Scientist: The target is the toxin CcdB from Enterobacterales, with this sequence: MSQFDVYRNPSVKSNPLWPYYLIIQHDYFEDLSTRLVVPLVSKNDLSLNQKRITPLVNVNGADYYVFTPAMTFLDAKKINKMDFVCNVTASRSEIISAFDALLTNT

The starting design is a 92-residue minibinder: SELEKLLDEFAKFGDKEGLEVVELVRKAMRRGSFTKEEIDEILRRLAKIADKTDNEEMRRTAMMIIMQIQLISVANGHWSANYASVSKELLN

The two are predicted to dock like this:
């Protein structure tokens, strides 16, 4: 698994609203037991209009908010390779800028 | 507002703990500001409700309110890493 990989969320409690999550942890830290992640929220399910901290990424032809305020970590062992969907490194600048805004108000 | 609509829908479930949270949020909205302590308490209560309920629509509504409150926390300069426990529980 690598930075900006998108995975299906296997949790039946949350996957109706958070169908995917995104790995934000840099690959330098790949030997750690945890991964920093953020949920993705379908643009069609909610109107989230804070573009600065919730940028859009495209997953399988649909737009999703990168919902940075819900940033958390998961046990790396719980991240199943079979749930891998795509990598959104192409959106790196927007994703990093959102975390800068969240963490430093810049 | 989206938050007002979500609170109205959440109140319709008739859950006692849910109604207490709705009133906490409405009080802060009438005042025009959320304190850090109010945001922390609201998120803690909603996460507990979302985890415990067997009602899928109630859980979804609670999660949508959580997301709106998290956005408010960022706007008010109160966002905290302590909210990670809420998200971790929901992703497990």
């Amino acid at each position: 698994m690598s930075q900006f990989d998108v995975y299906r969320n296997p949790s039946v409690k949350s996957n109706p609203l958070w169908p995917y999550y995104l790995i934000i942890q840099h690959d330098y830290f790949e030997d750690l037991s945890t991964r920093l992640v953020v949920p993705l929220v379908s643009k069609n399910d909610l109107s989230l209009n804070q573009k600065r901290i919730t940028p859009l990424v495209n997953v399988n032809g649909a737009d999703y908010y990168v919902f940075t305020p819900a940033m958390t970590f998961l046990d790396a062992k719980k991240i199943n390779k079979m749930d891998f969907v795509c990598n959104v490194t192409a959106s790196r600048s927007e994703i990093i800028s959102a975390f800068d805004a969240l963490l430093t108000n810049t | 507002s989206e938050l007002e609509k979500l609170l109205d829908e959440f109140a319709k479930f008739g859950d006692k703990e849910g109604l207490e949270v709705v009133e906490l949020v409405r009080k802060a909205m009438r005042r025009g500001s959320f304190t850090k302590e109010e945001i922390d308490e609201i998120l803690r209560r909603l996460a507990k409700i979302a985890d415990k309920t067997d009602n899928e629509e109630m859980r979804r509504t609670a999660m949508m309110i959580i997301m709106q409150i998290q956005l408010i926390s960022v706007a008010n300069g109160h966002w905290s890493a302590n909210y990670a426990s809420v998200s971790k529980e929901l992703l497990n």

Colleague: All the structures and binding outcomes here come from prediction, and none is measured.

Scientist: The first round is W79L. What does that tryptophan touch, and how does leucine do?

Colleague: W79 sits in a binder loop, lying against target P69, M71, L102 and L103 and hydrogen bonding to the P69 backbone. With leucine the modelled interface deteriorates, so the starting design stays. L79 makes no consistent contact with the target. It probably lacks the reach of the indole ring, and its side chain cannot donate a hydrogen bond.

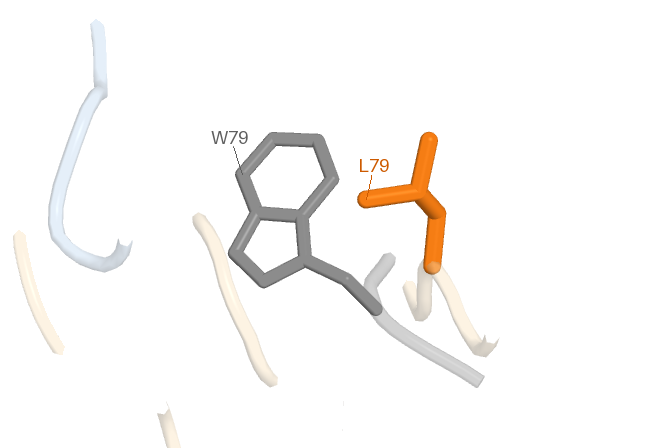
W79L, with the old binder laid onto the new pose, the old side chain gray and the new orange; target residues, blue in close-ups, are too distant to be drawn here. The close-ups each come from a single predicted structure, whose polar contacts are dashed; the text goes by what most predictions agree on, which may be fewer bonds.

Scientist: What about E2Q together with M67A?

Colleague: E2, in binder helix 1, only grazes target L46, while M67, in helix 4, nestles among target L17, W18, V41, L46 and F67. The pair comes out behind in the prediction and is dropped. Q2 hydrogen bonds to the backbone of target S47, but A67 keeps only L46 and F67. An underfilled hydrophobic patch is the likely cause, though the two mutations are not separated.

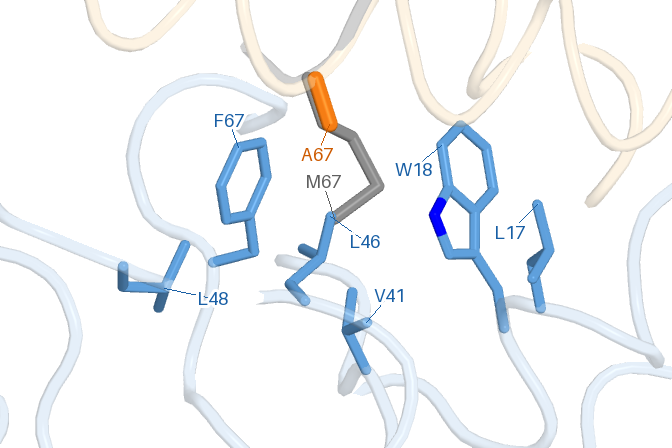
M67A with target L17, W18, V41, L46, L48 and F67.

Scientist: How does R60H fare?

Colleague: R60, in helix 4, brushes target L17 and D45. The mutation is predicted to be harmless but no help, and is not kept. H60 rests against L17, suggesting that one modest contact substitutes for another.

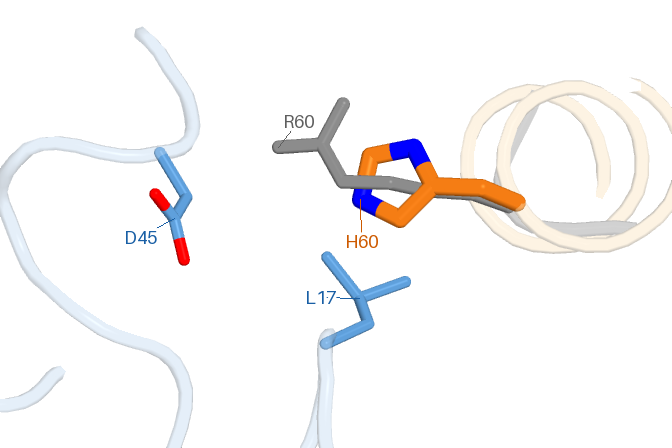
R60H beside target L17 and D45.

Scientist: And L91E, in helix 5?

Colleague: L91 lies against target W18 and L74. The prediction comes out about level, so leucine stays. The pose shifts, however, and E91 only skims target T72 through D75. Binder A84 and S87 lose their hydrogen bonds to the target, while binder Q68 gains one to the backbone of target S47. Gains in the new pose may offset the losses.

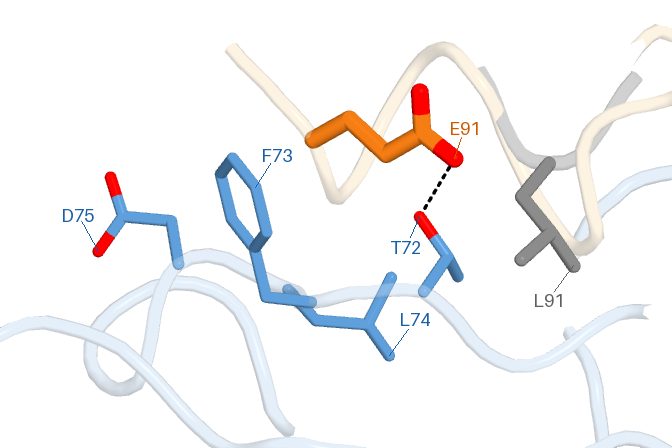
L91E with target T72, F73, L74 and D75, the old binder laid onto the new pose.

Scientist: What happens with M64L?

Colleague: M64, in helix 4, touches target L17 and L46. The modelled interface improves, making this the best design so far. L64 keeps only L17, and binder Q70 picks up target A70. The contacts don't clearly explain the gain; perhaps the less flexible leucine costs less to hold in place.

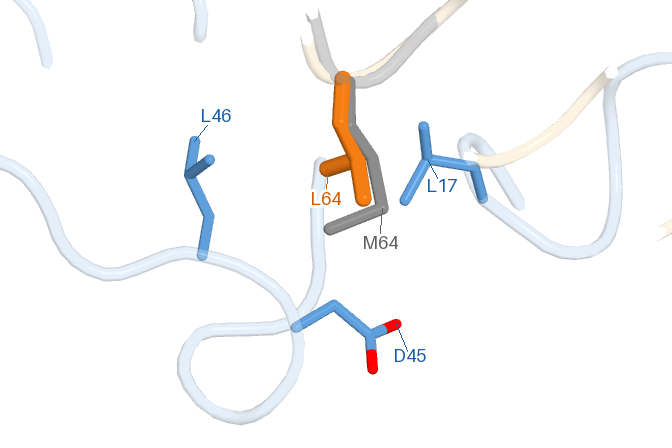
M64L near target L17, D45 and L46.

Scientist: With L64 in place, what does M63F do?

Colleague: M63, also in helix 4, fits against target S14, L17 and W18. Phenylalanine is computed to be unfavorable and is discarded. F63 touches target K13, S14 and L17 but misses W18. A rigid ring probably cannot follow this surface as methionine's flexible chain does.

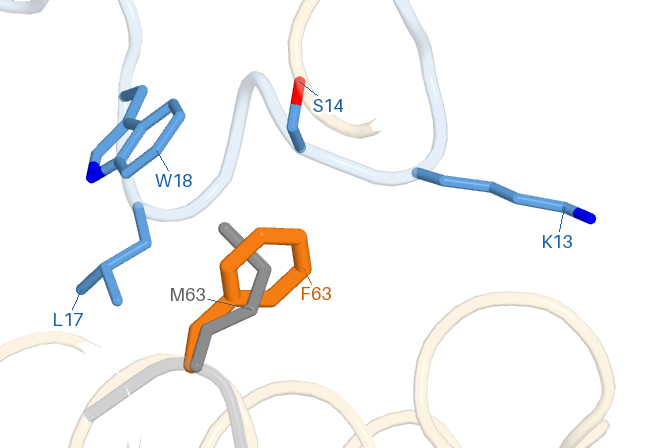
M63F with target K13, S14, L17 and W18.

Scientist: The next round combines R59K and L71D. What comes of it?

Colleague: Both are in helix 4. R59 leans on target K13, while L71 touches target Q50 and F67, its backbone hydrogen bonding to Q50. The pair comes out far behind in the prediction, and neither is kept. No reliable pose emerges, so there are no new contacts to interpret. I suspect the aspartate, which puts a charge beside a hydrophobic surface, more than the conservative lysine, but neither is tested alone.

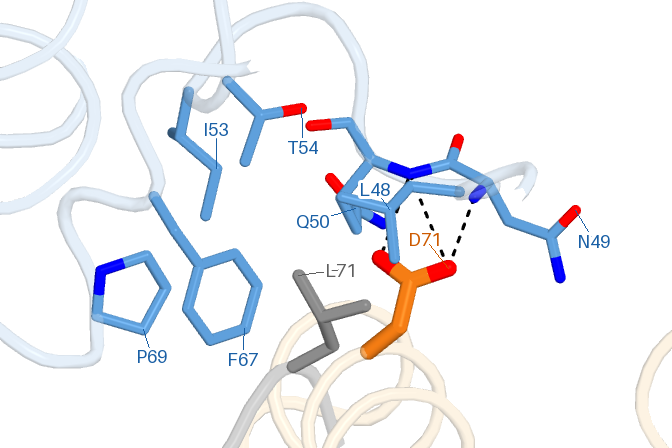
L71D with target residues including L48, Q50, I53 and F67.

Scientist: Back at position 91, how about L91F?

Colleague: The leucine still touches target W18 and L74. Predicted affinity is higher with phenylalanine, and this becomes the best design so far. F91 keeps both contacts and adds target N9, Y21, P39 and T72. The ring appears to fill a partly aromatic pocket that leucine only begins to enter, which could also explain why losing leucine to glutamate costs so little.

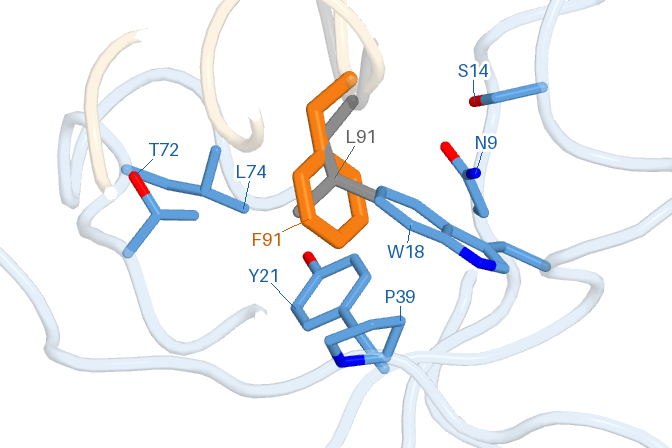
L91F among target N9, S14, W18, Y21, P39, T72 and L74.

Scientist: What does M63F do now that the design carries F91?

Colleague: M63 again starts out against target S14, L17 and W18. Here the modelled interface deteriorates sharply, so methionine stays. F63 retains S14 and L17 and once more loses W18, consistent with a poor fit for the ring. The contacts don't show why the penalty is larger this time.

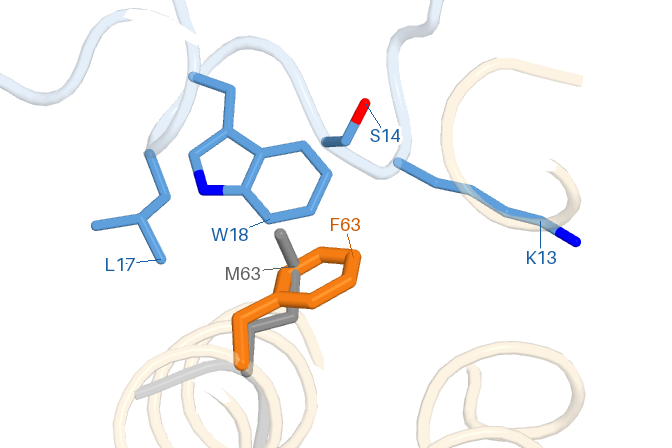
M63F in the design carrying F91, with target K13, S14, L17 and W18.

Scientist: And L64W, next door?

Colleague: L64 touches just target L17. The mutation is predicted to be harmful and is set aside. W64 reaches both L17 and target D45, but a salt bridge that binder R60 makes with D45 in the best design so far disappears. The bulky indole may crowd that spot, where the smaller leucine leaves room.

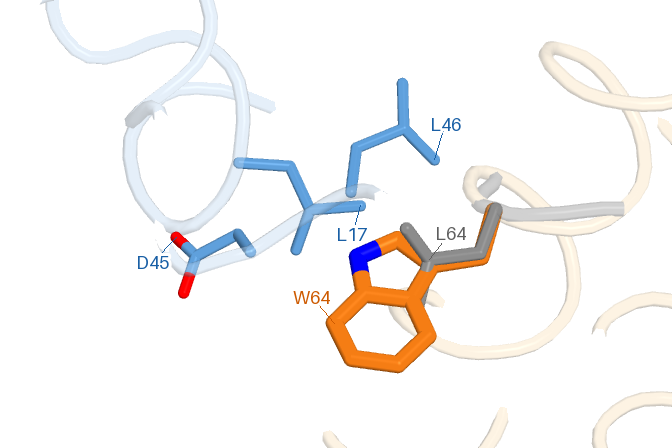
L64W near target L17, D45 and L46.

Scientist: How does the loop respond to W79I?

Colleague: W79 still covers target P69, M71, L102 and L103, with its hydrogen bond to the P69 backbone. Predicted affinity is lower with isoleucine, so tryptophan remains. I79 finds no lasting contact. Binder Y83 takes over a hydrogen bond and a contact with P69, apparently without making up the loss. Like leucine, isoleucine seems too short to span this patch.

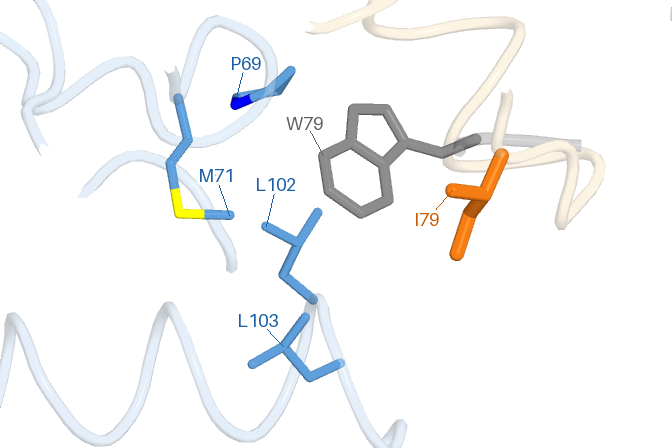
W79I with target P69, M71, L102 and L103.

Scientist: What about Q70L and S87I together?

Colleague: Q70, in helix 4, lies on target F67, P69 and A70. S87, in helix 5, touches target A70 and T72 and hydrogen bonds to the A70 backbone. The pair comes out ahead in the prediction and is now the best design so far. L70 keeps the same neighbors, while I87 gives up the hydrogen bond and adds target W18. Binder A84 also reaches target F73, and the backbone of binder K88 bonds to T72. Nonpolar side chains plausibly suit this largely hydrophobic surface, but neither mutation can be credited alone.

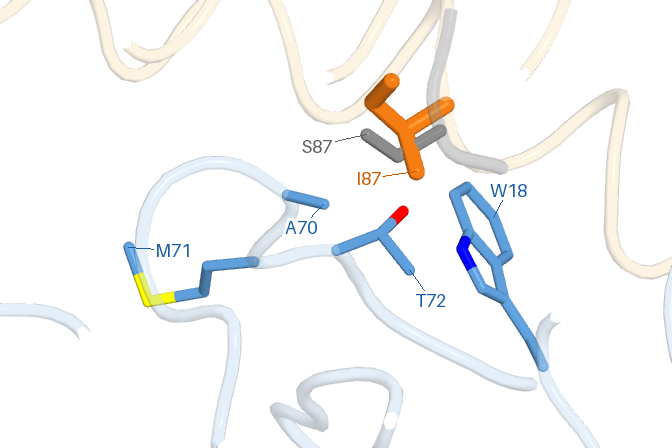
S87I with target W18, A70, M71 and T72.

Scientist: From that design, what does R59M change?

Colleague: R59 rests against target K13. The prediction hardly moves, and arginine is retained. M59 touches K13 and target S14. The backbone of binder A50 gains a hydrogen bond to K13, while binder D51 loses its salt bridge to that lysine. These changes may cancel, and a positive charge at position 59 seems dispensable.

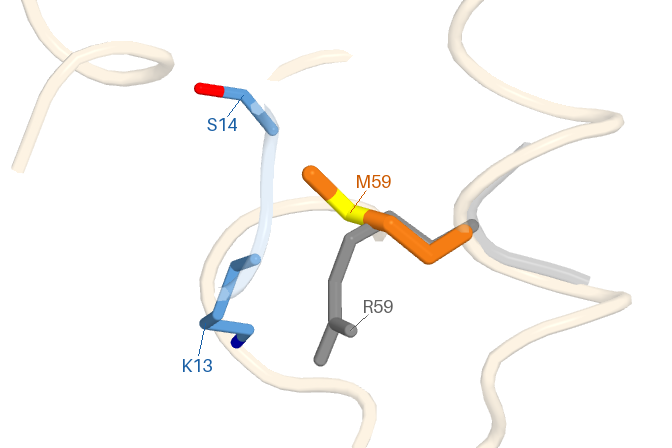
R59M beside target K13 and S14.

Scientist: How does M67V do?

Colleague: In this design M67 contacts target W18, V41, L46 and F67. Valine is computed to be unfavorable and is not adopted. V67 keeps only L46 and F67, just as alanine does. With no accompanying mutation, this is firmer evidence that the position needs enough length to reach W18 and V41, although valine's poor fit to helices may contribute.

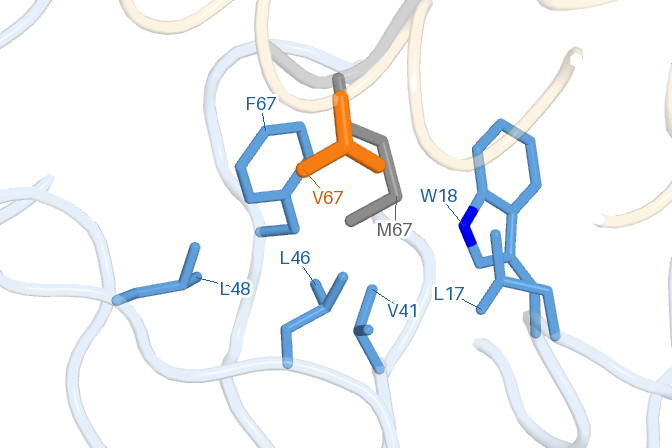
M67V among target L17, W18, V41, L46, L48 and F67.

Scientist: And R59D combined with M63V?

Colleague: R59 touches target K13, and M63 touches target S14, L17 and W18. The modelled interface deteriorates, so both mutations are dropped. D59 scarcely reaches K13 despite its opposite charge, V63 keeps L17 and W18 but loses S14, and the backbone of binder D51 loses its hydrogen bond to K13. The shorter side chains probably loosen the fit to this target loop, though their shares are unknown.

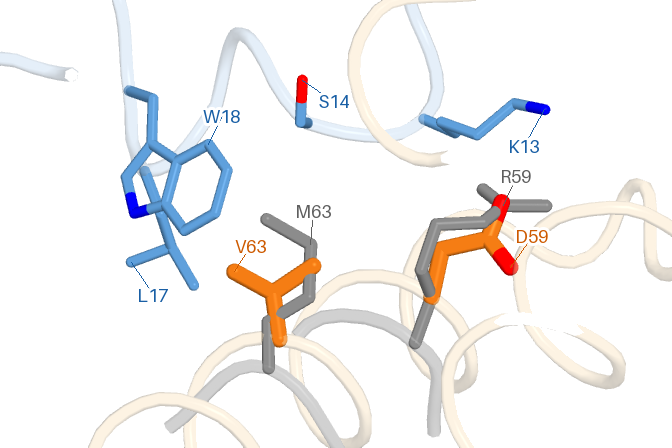
M63V and R59D with target K13, S14, L17 and W18.

Scientist: What happens with K88V?

Colleague: K88, in helix 5, lies against target F73, and its backbone hydrogen bonds to target T72. Predicted affinity is essentially unchanged, so lysine stays. V88 preserves both interactions, which suggests that they do not depend on lysine's charge or length.

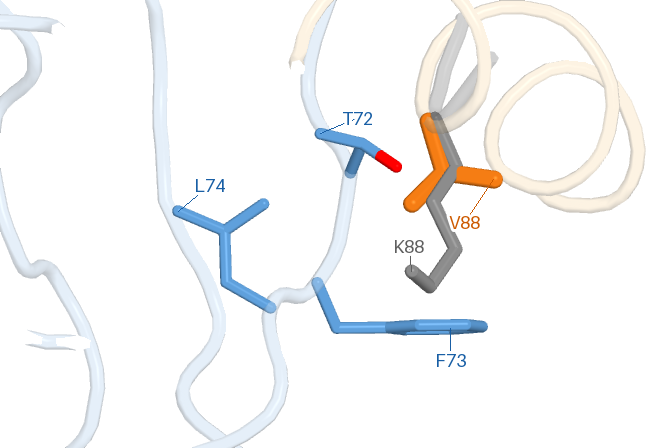
K88V with target T72, F73 and L74.

Scientist: And I87L with K88H?

Colleague: I87 touches target W18, A70 and T72, while K88 has the same F73 contact and T72 bond. This round is computed to be neutral and is not carried forward. L87 keeps only A70, and H88 lies against F73 and hydrogen bonds to its backbone instead of T72. Either histidine compensates, or isoleucine's additional contacts matter little.

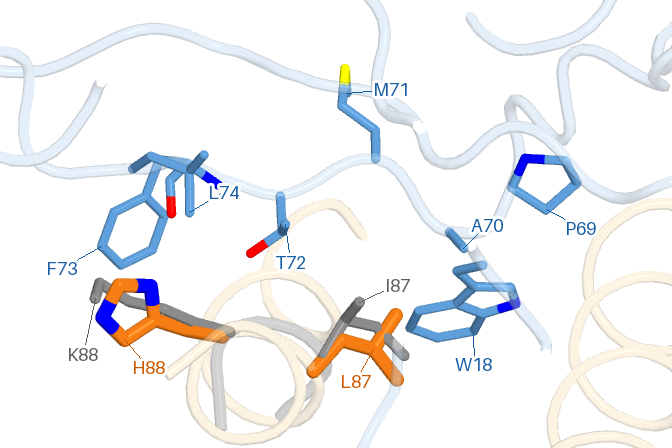
I87L and K88H with target residues including W18, A70, T72 and F73.

Scientist: Which design is best overall?

Colleague: The one carrying M64L, Q70L, S87I and L91F. It comes out far ahead of the start in the prediction, and its interface is modelled with confidence. Its sequence is: SELEKLLDEFAKFGDKEGLEVVELVRKAMRRGSFTKEEIDEILRRLAKIADKTDNEEMRRTAMLIIMQILLISVANGHWSANYASVIKELFN

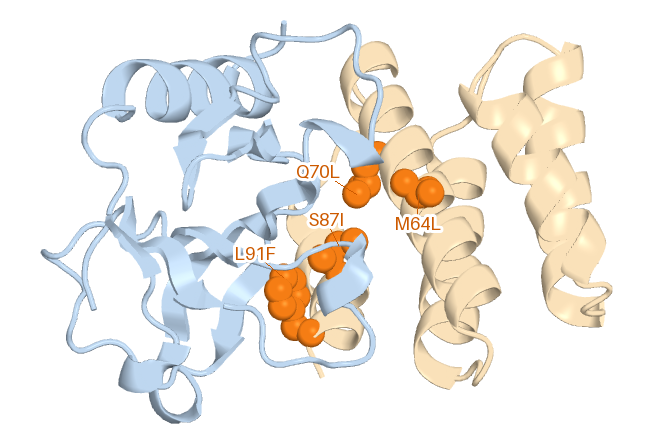
The whole final complex, with the target pale blue, the binder pale orange and side chains that differ from the start as orange spheres.

Scientist: So what does CcdB want from a binder?

Colleague: The predictions favor hydrophobic side chains matched in shape to each site. Binder position 79 wants tryptophan, to span target P69, M71, L102 and L103 and bond to the P69 backbone. Positions 63 and 67 favor long, flexible methionines against target W18 and its surroundings. Position 91 does best with phenylalanine, reaching target W18, Y21 and P39, and position 64 with a compact leucine on target L17. Leucine at 70 and isoleucine at 87 are favored as a pair. Binder positions 59, 60 and 88 are more forgiving, each tolerating an uncharged replacement.

The predictions disfavor smaller aliphatic residues at 79, short ones at 67, and bulky rings at 63 or 64. On the weaker evidence of paired mutations, they also argue against shortening 59 and 63 together, and against placing a negative charge at 71, beside target F67.